Substitutions in a minibinder against a Trichococcus flocculiformis protein

The target was a helix-turn-helix domain-containing protein from Trichococcus flocculiformis.

Target sequence: METGKLVRAIRLNKKLKAKDVYTDILTRPASIRFERGESDTTTERLFLILQRLNISLDEFYFLYYNSRENPLFQILDELVRVHKLSDGESLLILERGFSAQYEKTSYLGYLHYACIARLLATTYVELPYPKKQVEIILDYLFQIQS

Starting minibinder sequence: MSRRRLSPEERARRRREIERLLEEYRGYDFADFVELMRRSPFPFSRQPAFFLLAAEASLRRAEEAAA

Folding the sequences together gives this model.
Amino acid sequence: METGKLVRAIRLNKKLKAKDVYTDILTRPASIRFERGESDTTTERLFLILQRLNISLDEFYFLYYNSRENPLFQILDELVRVHKLSDGESLLILERGFSAQYEKTSYLGYLHYACIARLLATTYVELPYPKKQVEIILDYLFQIQS
Amino acid sequence: MSRRRLSPEERARRRREIERLLEEYRGYDFADFVELMRRSPFPFSRQPAFFLLAAEASLRRAEEAAA
């Protein structure tokens, strides 16, 4: 329920009154509960609120997740740490762990993290260029664009 | 891991786009790209493609240093 707390922080930083943001979107009691983190709102209402704040959804998402709390950056930071240690064996262990998580969850991100770990490992371990893993990434990335 | 959705020609086109970006970011390694992504939401909104770029850049930098 951190969405409303962040909206409040942005509104106050821009010196906007609640009525400037919420008129025709939330009632006054609803806006108070929302900003206190006691309730959420619909996606449609959030988009309208962000327009009143003059902030894009990408900017809001960035603020909502600082780099240390974002699960993606937790994974990337671990890959960076092992990469800086030049530890190819640990990169292959990470690949196997991500592959196991993909098999368990079907979450596409784990498939891609495994492919990246293997590619990075070729820097430190005598392995052939992982053409198959690279093709997996190239194929899946197109689907998001269409 | 054998899911293929692109024709060989479409995959080749995407590979060429990655190659152009690798030249633009010559000298960068994986850690540099993760830091760029952390600091800027807008240029890197397509983060899955960015992972491939970052890993390829790191590999090329290591190969150049060994040569």
């Amino acid at each position: 329920m951190e969405t409303g707390k962040l909206v409040r922080a942005i509104r106050l930083n821009k010196k906007l009154k609640a009525k400037d943001v919420y008129t025709d979107i939330l009632t006054r009691p609803a806006s108070i509960r929302f900003e206190r983190g006691e309730s959420d709102t619909t996606t449609e209402r959030l988009f309208l609120i962000l327009q009143r704040l003059n902030i894009s959804l990408d900017e809001f998402y960035f603020l909502y997740y600082n780099s240390r709390e974002n699960p993606l950056f937790q994974i990337l930071d671990e890959l960076v740490r092992v990469h800086k240690l030049s530890d190819g064996e640990s990169l292959l262990i990470l690949e196997r762990g991500f592959s196991a998580q993909y098999e368990k969850t079907s979450y596409l991100g784990y498939l891609h993290y495994a492919c990246i770990a293997r590619l990075l490992a070729t820097t430190y371990v005598e392995l052939p260029y992982p053409k198959k893993q690279v093709e997996i990434i190239l194929d899946y990335l197109f689907q998001i664009q269409s | 891991m054998s899911r293929r959705r692109l024709s060989p020609e479409e995959r080749a086109r995407r590979r060429r786009e990655i190659e152009r970006l690798l030249e633009e970011y010559r000298g960068y390694d994986f850690a540099d790209f993760v830091e760029l992504m952390r600091r800027s939401p807008f240029p890197f909104s397509r983060q899955p493609a960015f992972f491939l770029l970052a890993a390829e850049a790191s590999l090329r930098r290591a190969e150049e240093a060994a040569a």

All structures and effects on binding were computed from models of the complex, and none was measured.

1. The first trial made the substitution V34D in the binder's second helix, where Val34 rested against Phe73, Leu76 and Val80 of the target. Predicted binding was far weaker, and the starting design remained the incumbent, the best design so far. The variant could not be placed reliably on the target. A likely reason is that aspartate must shed water to enter this nonpolar patch and finds nothing there to compensate its charge.

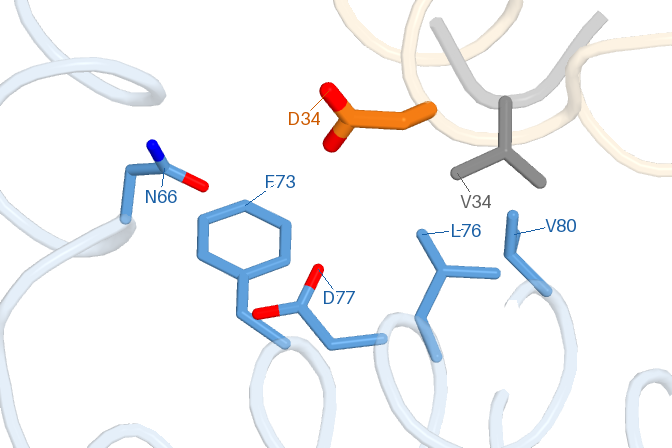
V34D is shown with target residues Phe73, Leu76, Asp77 and Val80, with the old side chain in gray, the new one in orange and the target's residues in blue. The close-ups each come from a single predicted structure, whose polar contacts are dashed; the text follows the consensus of the predictions, so the two can differ.

2. P48V replaced a proline in the binder's third helix that lay against the target's Leu141. This substitution was expected to hurt badly and was dropped. No dependable binding arrangement emerged. Since valine is also small and nonpolar, the loss probably reflected something particular to proline, such as the shape of its ring or its restraint on the backbone.

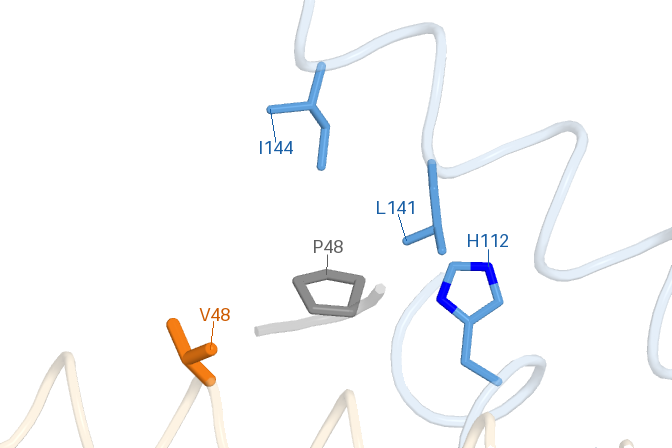
P48V is overlaid on the incumbent's pose, beside target residues His112, Leu141 and Ile144.

3. A49D, S58F and L59I were combined in the third helix. The binder's Ala49 had touched the target's Leu141, Ser58 had grazed its His83 and Leu120, and Leu59 had met its Tyr129. Predicted binding was essentially unchanged, so the incumbent stayed. In a shifted pose, Asp49 lay against the target's His112 and Leu141, Ile59 met its Leu119 and Leu120, and Phe58 found no lasting partner. The binder's Arg46 reached the target's Tyr61 and Phe73, while the binder's Arg11 lost its salt bridge to Asp139. Gains and losses may have cancelled.

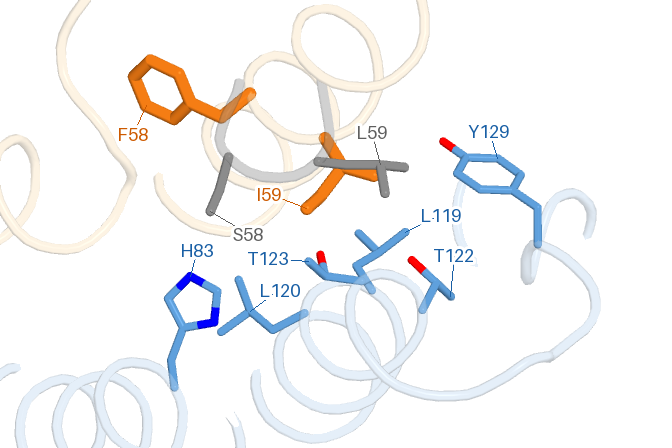
L59I and S58F are shown with target residues His83, Leu119, Leu120 and Tyr129.

4. This trial joined R14K, A31L and R38D. In the binder's first helix, Arg14 had hydrogen-bonded to the backbone of the target's Leu138 and leaned on its Phe142. In the second, Ala31 had touched the target's Val80, while Arg38 had contacted its Phe73, hydrogen-bonded to its Ser67 and formed a salt bridge with its Asp77. The set was rejected, with much weaker predicted binding and no credible placement. Charge reversal beside Asp77 was a plausible cause, although R38D was not tested alone.

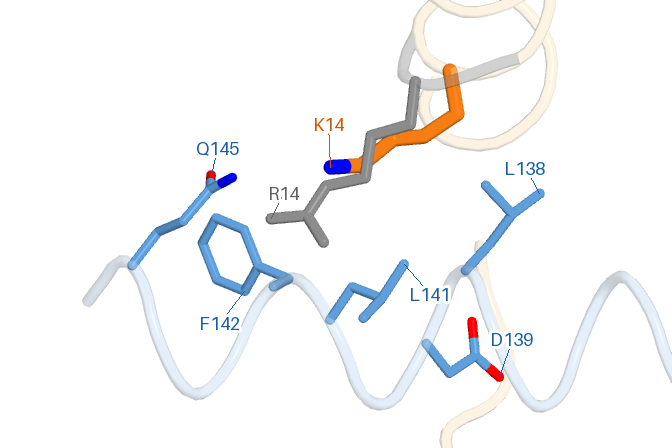
R14K is overlaid on the incumbent's pose, near target residues Leu138, Asp139 and Phe142.

5. R15I, R38Y and L52I altered one position in each binder helix. Arg15 had hydrogen-bonded to the target's Tyr129, Arg38 had paired with its Asp77, and Leu52 had nestled among its Val134, Ile137 and Leu138. Together they were expected to hurt, and none was kept. The new contacts could not be assigned with confidence. Lost polar interactions or a poorer fit of isoleucine in the leucine site could each have contributed.

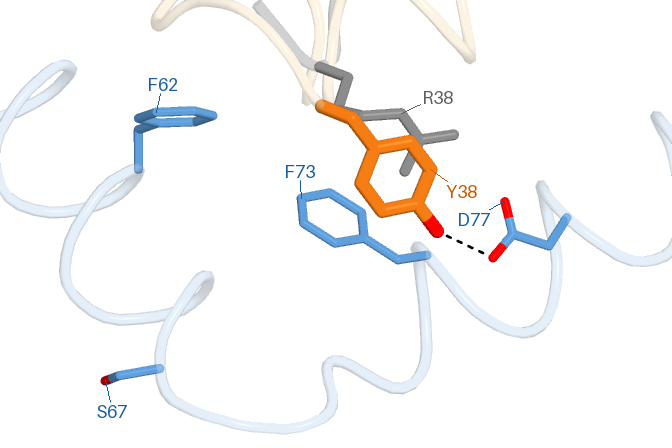
R38Y is shown with target residues Phe62, Ser67, Phe73 and Asp77.

6. F30R, R39A and P41V came next. The binder's Phe30 had occupied a patch formed by the target's Leu79, Val80, Ile116 and Leu120. Its Pro41 had rested on the target's Phe62, which Arg39 only brushed. Predicted binding became far weaker, and the incumbent stood. The modelled complex was too uncertain to interpret. Putting a charge among aliphatic side chains seemed the likeliest fault, though removing the loop proline may also have mattered.

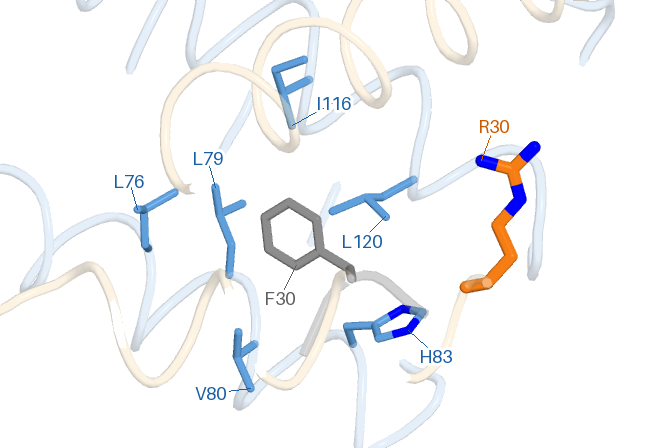
F30R is overlaid on the incumbent's pose, among target residues Leu79, Val80, Ile116 and Leu120.

7. Q47I exchanged a glutamine in the binder's third helix that contacted the target's Leu72. It made no appreciable difference to predicted binding and was not adopted. Ile47 touched the same leucine and nothing new, which suggested that a more hydrophobic side chain had little extra surface to cover here.

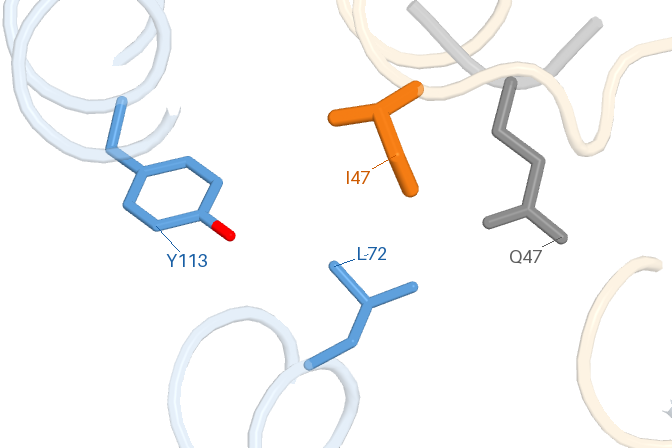
Q47I is shown with target residues Leu72 and Tyr113.

8. R3H, F42H and F51D were tried together. In the binder's loops, Arg3 had no persistent target contact and Phe42 only skimmed the target's Asp58. Phe51, in the third helix, lay against the target's Leu72, Leu76, Tyr113 and Ile116. The combination was expected to hurt severely and was discarded. No well-defined complex was obtained. F51D was the natural suspect, because it traded a large ring for a short, charged group on a hydrophobic surface, but its effect was not isolated.

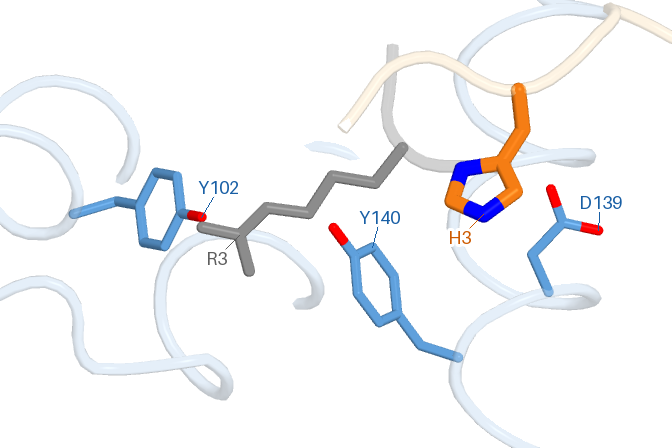
R3H is overlaid on the incumbent's pose, with target residues Tyr102, Asp139 and Tyr140.

9. R14V, A31W and L59H changed binder residues that had contacted, respectively, the target's Leu138 and Phe142, its Val80, and its Tyr129. Predicted binding was weaker, and the starting design was retained. The variant's position on the target was uncertain. Tryptophan may have been too bulky for an alanine site, or valine and histidine may have replaced the original contacts poorly.

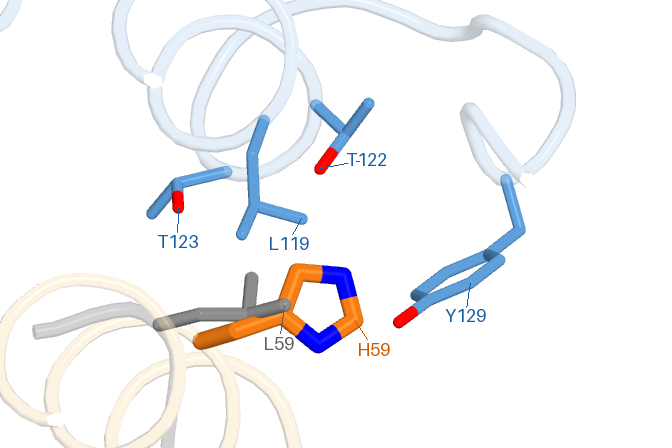
L59H is shown with target residues Leu119, Thr122, Thr123 and Tyr129.

10. F44P placed a proline near the beginning of the binder's third helix, where Phe44 had made no consistent contact with the target. Predicted binding was stronger, and this variant became the incumbent. Pro44 likewise had no steady partner, but the binder's Asp29 gained a hydrogen bond to the target's His83. The benefit was probably indirect. Proline often suits the first turn of a helix, and it may have helped to set the backbone in a suitable shape.

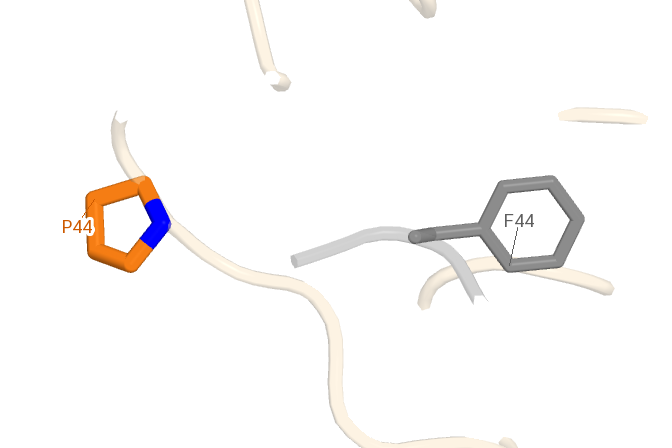
F44P is shown with the old binder laid onto the new pose and no target residue near enough to draw.

11. R11G, E17P and D29H were added to the design carrying Pro44. The binder's Arg11 had formed a salt bridge with the target's Asp139 and touched its Glu135 and Leu138. Glu17 had no regular target contact, and Asp29 held the hydrogen bond to the target's His83. These substitutions were expected to hurt greatly and were left behind. No trustworthy pose resulted. Glycine and an internal proline could both have destabilized the first helix, quite apart from any loss of polar contacts.

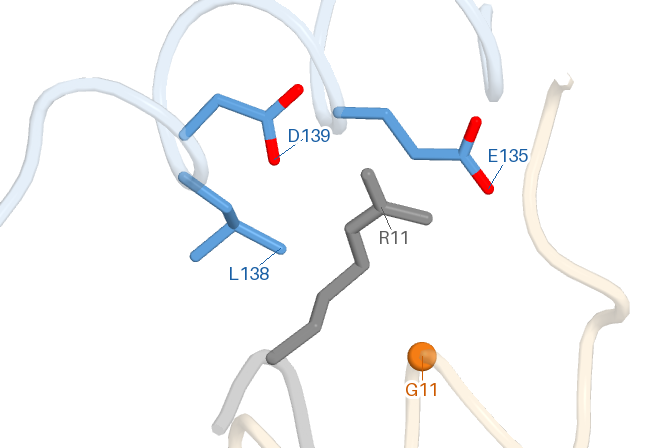
R11G is overlaid on the incumbent's pose, beside target residues Glu135, Leu138 and Asp139.

12. R38F was made alone. In the incumbent, Arg38 lay along the target's Phe73 and formed a salt bridge with its Asp77. Far weaker predicted binding followed, so arginine was kept. The variant had no convincing placement. Phenylalanine could in principle pack against another ring, but it cannot pair with a carboxylate. The site thus appeared to favor a long, flexible, positive side chain, consistent with the earlier trials containing Asp38 or Tyr38.

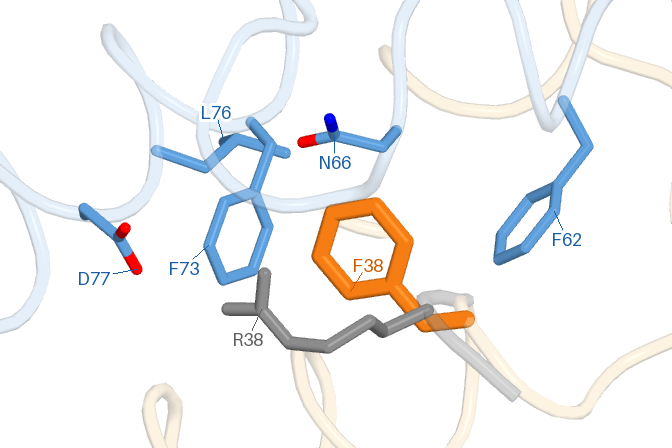
R38F is shown with target residues Phe62, Phe73, Leu76 and Asp77.

13. R15F, R38L and A55W were combined. In the incumbent, Arg15 only brushed the target's Tyr129, Val134 and Leu138, Arg38 engaged its Phe73 and Asp77, and Ala55 fitted against its Ile116, Leu119 and Leu120. Predicted binding was much weaker, and the incumbent held. The models gave no reliable contacts. Losing the salt bridge might have sufficed, and tryptophan may also have crowded a space suited to a methyl group.

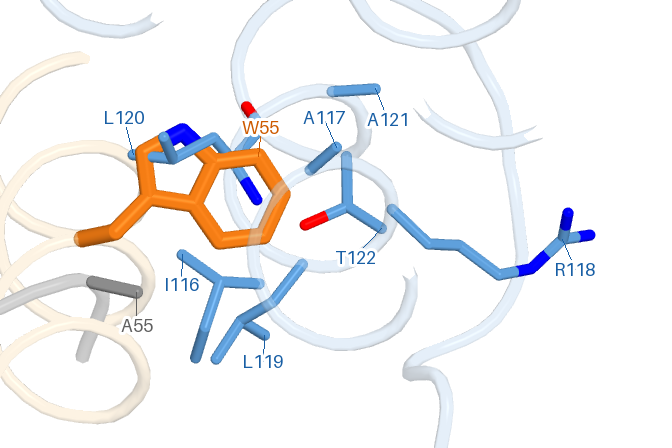
A55W is overlaid on the incumbent's pose, against target residues Ile116, Leu119 and Leu120.

14. I18V shortened a side chain in the binder's first helix that only just reached the target's Leu138. It was expected neither to help nor to hurt, and isoleucine stayed. Val18 made glancing contact with the target's Leu138 and Leu141, and the binder's Phe30 gained a contact with the target's His83. The removed carbon had apparently contributed little.

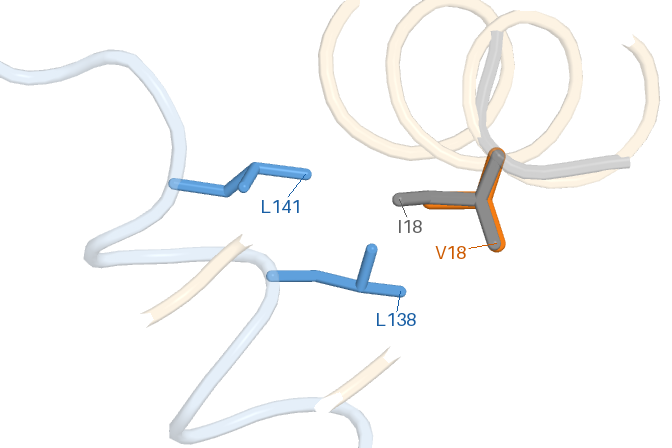
I18V is shown with target residues Leu138 and Leu141.

15. F30M, V34H and R38Y ran along one face of the binder's second helix. Phe30 had covered the target's Leu79, Val80, Ile116 and Leu120, Val34 had met its Phe73, Leu76 and Val80, and Arg38 had bridged to its Asp77. With predicted binding far weaker, the set was abandoned. The variant lacked a well-supported pose. A polar histidine on nonpolar surface and the missing positive charge would both fit the earlier single substitutions, while the effect of methionine remained unknown.

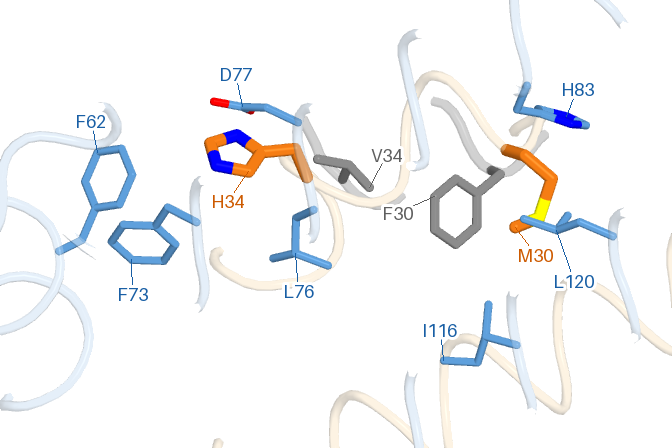
F30M and V34H are shown with target residues Phe73, Leu76, His83, Ile116 and Leu120.

16. R16A, I18Y and A54G changed binder positions with little direct involvement. Arg16 and Ala54 had no sustained target contact, and Ile18 merely grazed the target's Leu138. Predicted binding was far stronger, and all three passed into the new incumbent. Tyr18 now rested against Leu138, whereas Ala16 and Gly54 still had no steady partners. The larger ring may have closed a gap that isoleucine and valine left open, but the gain could not be assigned to one substitution.

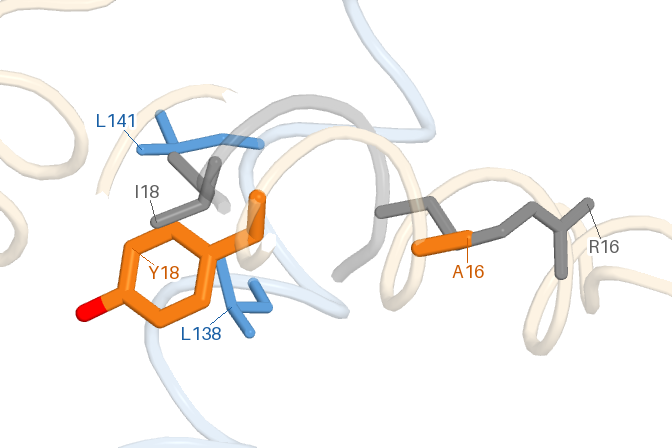
I18Y and R16A are shown with target residues Leu138 and Leu141.

17. A31L, now on its own, enlarged the binder residue that touched the target's Val80. Predicted binding stayed about level, and the substitution was not retained. Leu31 reached the target's His83 and Lys84 as well as Val80, and the pose shifted. The binder's Arg14 gained a hydrogen bond to the backbone of the target's Leu141, and its Tyr18 met the target's Ile144. However, its Phe30 left Val80, and its Val34 and Arg38 left the target's Phe73. Leucine seemed to be accommodated by trading contacts, which made it a less likely culprit in trial 4.

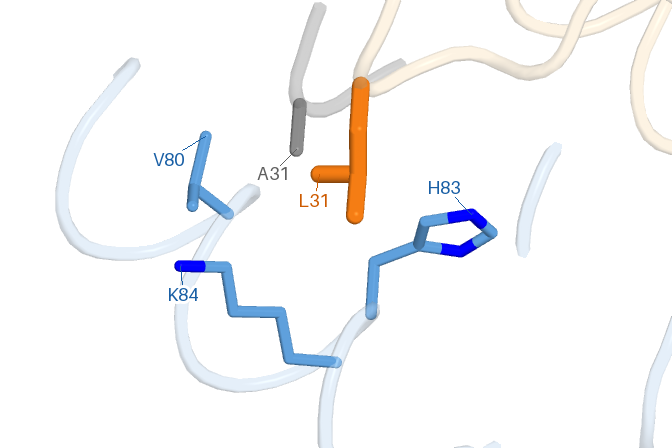
A31L is shown with target residues Val80, His83 and Lys84.

18. A49I introduced a branched side chain where the binder's Ala49 touched the target's Leu141. The substitution was expected to hurt, and alanine remained. Ile49 kept that contact, the binder's Phe51 and Leu52 gained contacts with the target's Ile116, and its Arg14 hydrogen-bonded to the backbone of the target's Phe142. These contacts did not explain the result. Branching close to the backbone may have strained the helix, a cost that aspartate, tolerated alongside other changes in trial 3, would not impose in the same way.

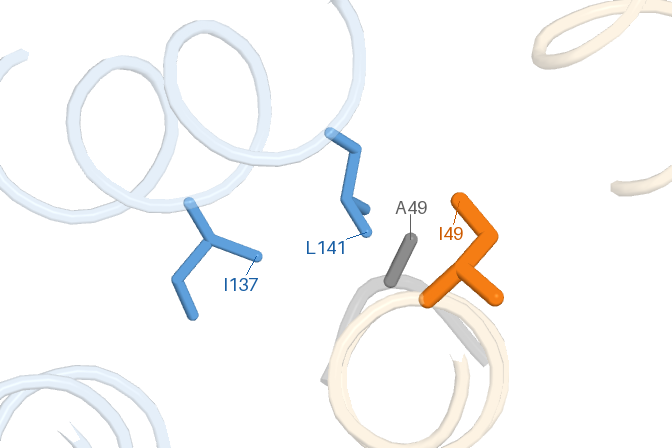
A49I is shown with target residues Ile137 and Leu141.

19. R14M, A31V and E63R were introduced together. In the incumbent, Arg14 leaned on the target's Phe142, Ala31 touched its Val80, and Glu63 had no stable target contact. The combination was expected to help and became the incumbent. Met14 lay against the target's Leu138 and Phe142, Val31 met its Lys84, and Arg63 brushed its Thr122. The binder's Leu6, Glu10 and Phe51 gained contacts with the target's Asp139, Phe142 and Tyr113, respectively. Meanwhile its Arg15 lost a salt bridge to the target's Glu135, and its Val34 parted from the target's Phe73. Flexible, uncharged methionine plausibly suited the leucine and phenylalanine surface, although its share of the gain was not isolated.

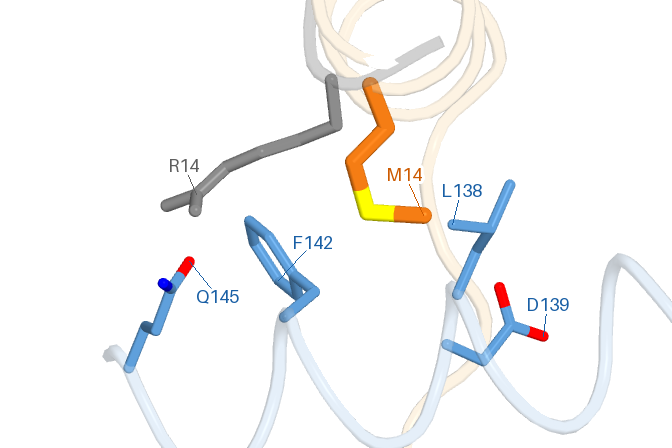
R14M is shown with target residues Leu138, Asp139, Phe142 and Gln145.

The best design of the series came from trial 19. It carried R14M, R16A, I18Y, A31V, F44P, A54G and E63R, its interface was modelled with confidence, and its predicted binding was far stronger than that of the starting design.

Final minibinder sequence: MSRRRLSPEERARMRAEYERLLEEYRGYDFVDFVELMRRSPFPPSRQPAFFLLGAEASLRRAREAAA

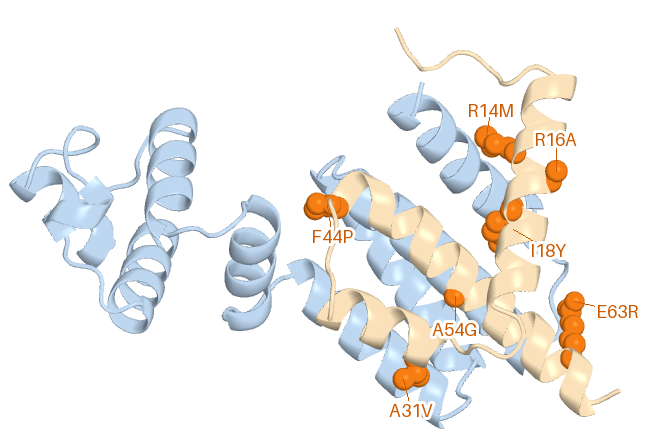
The whole final complex is shown with the target in pale blue, the binder in pale orange and the side chains that differ from the start as orange spheres.

Against this target, the predictions favored broad nonpolar coverage supported by a few polar pairs. In the final model, the binder's Phe30, Val34 and Phe51 together covered the target's Leu76, Leu79, Val80, Tyr113, Ile116 and Leu120. The binder's Leu52, Ala55 and Leu59 extended the coverage over the target's Leu119, Tyr129, Val134, Ile137 and Leu138. Its Arg38 formed a salt bridge with the target's Asp77, and its Asp29 and Glu56 hydrogen-bonded to the target's His83 and Tyr129, respectively.

Single substitutions gave the clearest preferences in the binder: a nonpolar residue at 34, arginine at 38, proline at 44 and 48, and alanine over isoleucine at 49. Positions 31 and 47 were more tolerant. Methionine at 14 and tyrosine at 18, both against the target's Leu138, were favored only as parts of combinations. The predictions argued against putting a negative charge at 34 or removing the positive one at 38. Less directly, they also disfavored charges at 30 and 51, a bulky ring at 55, and helix-breaking residues within the first helix.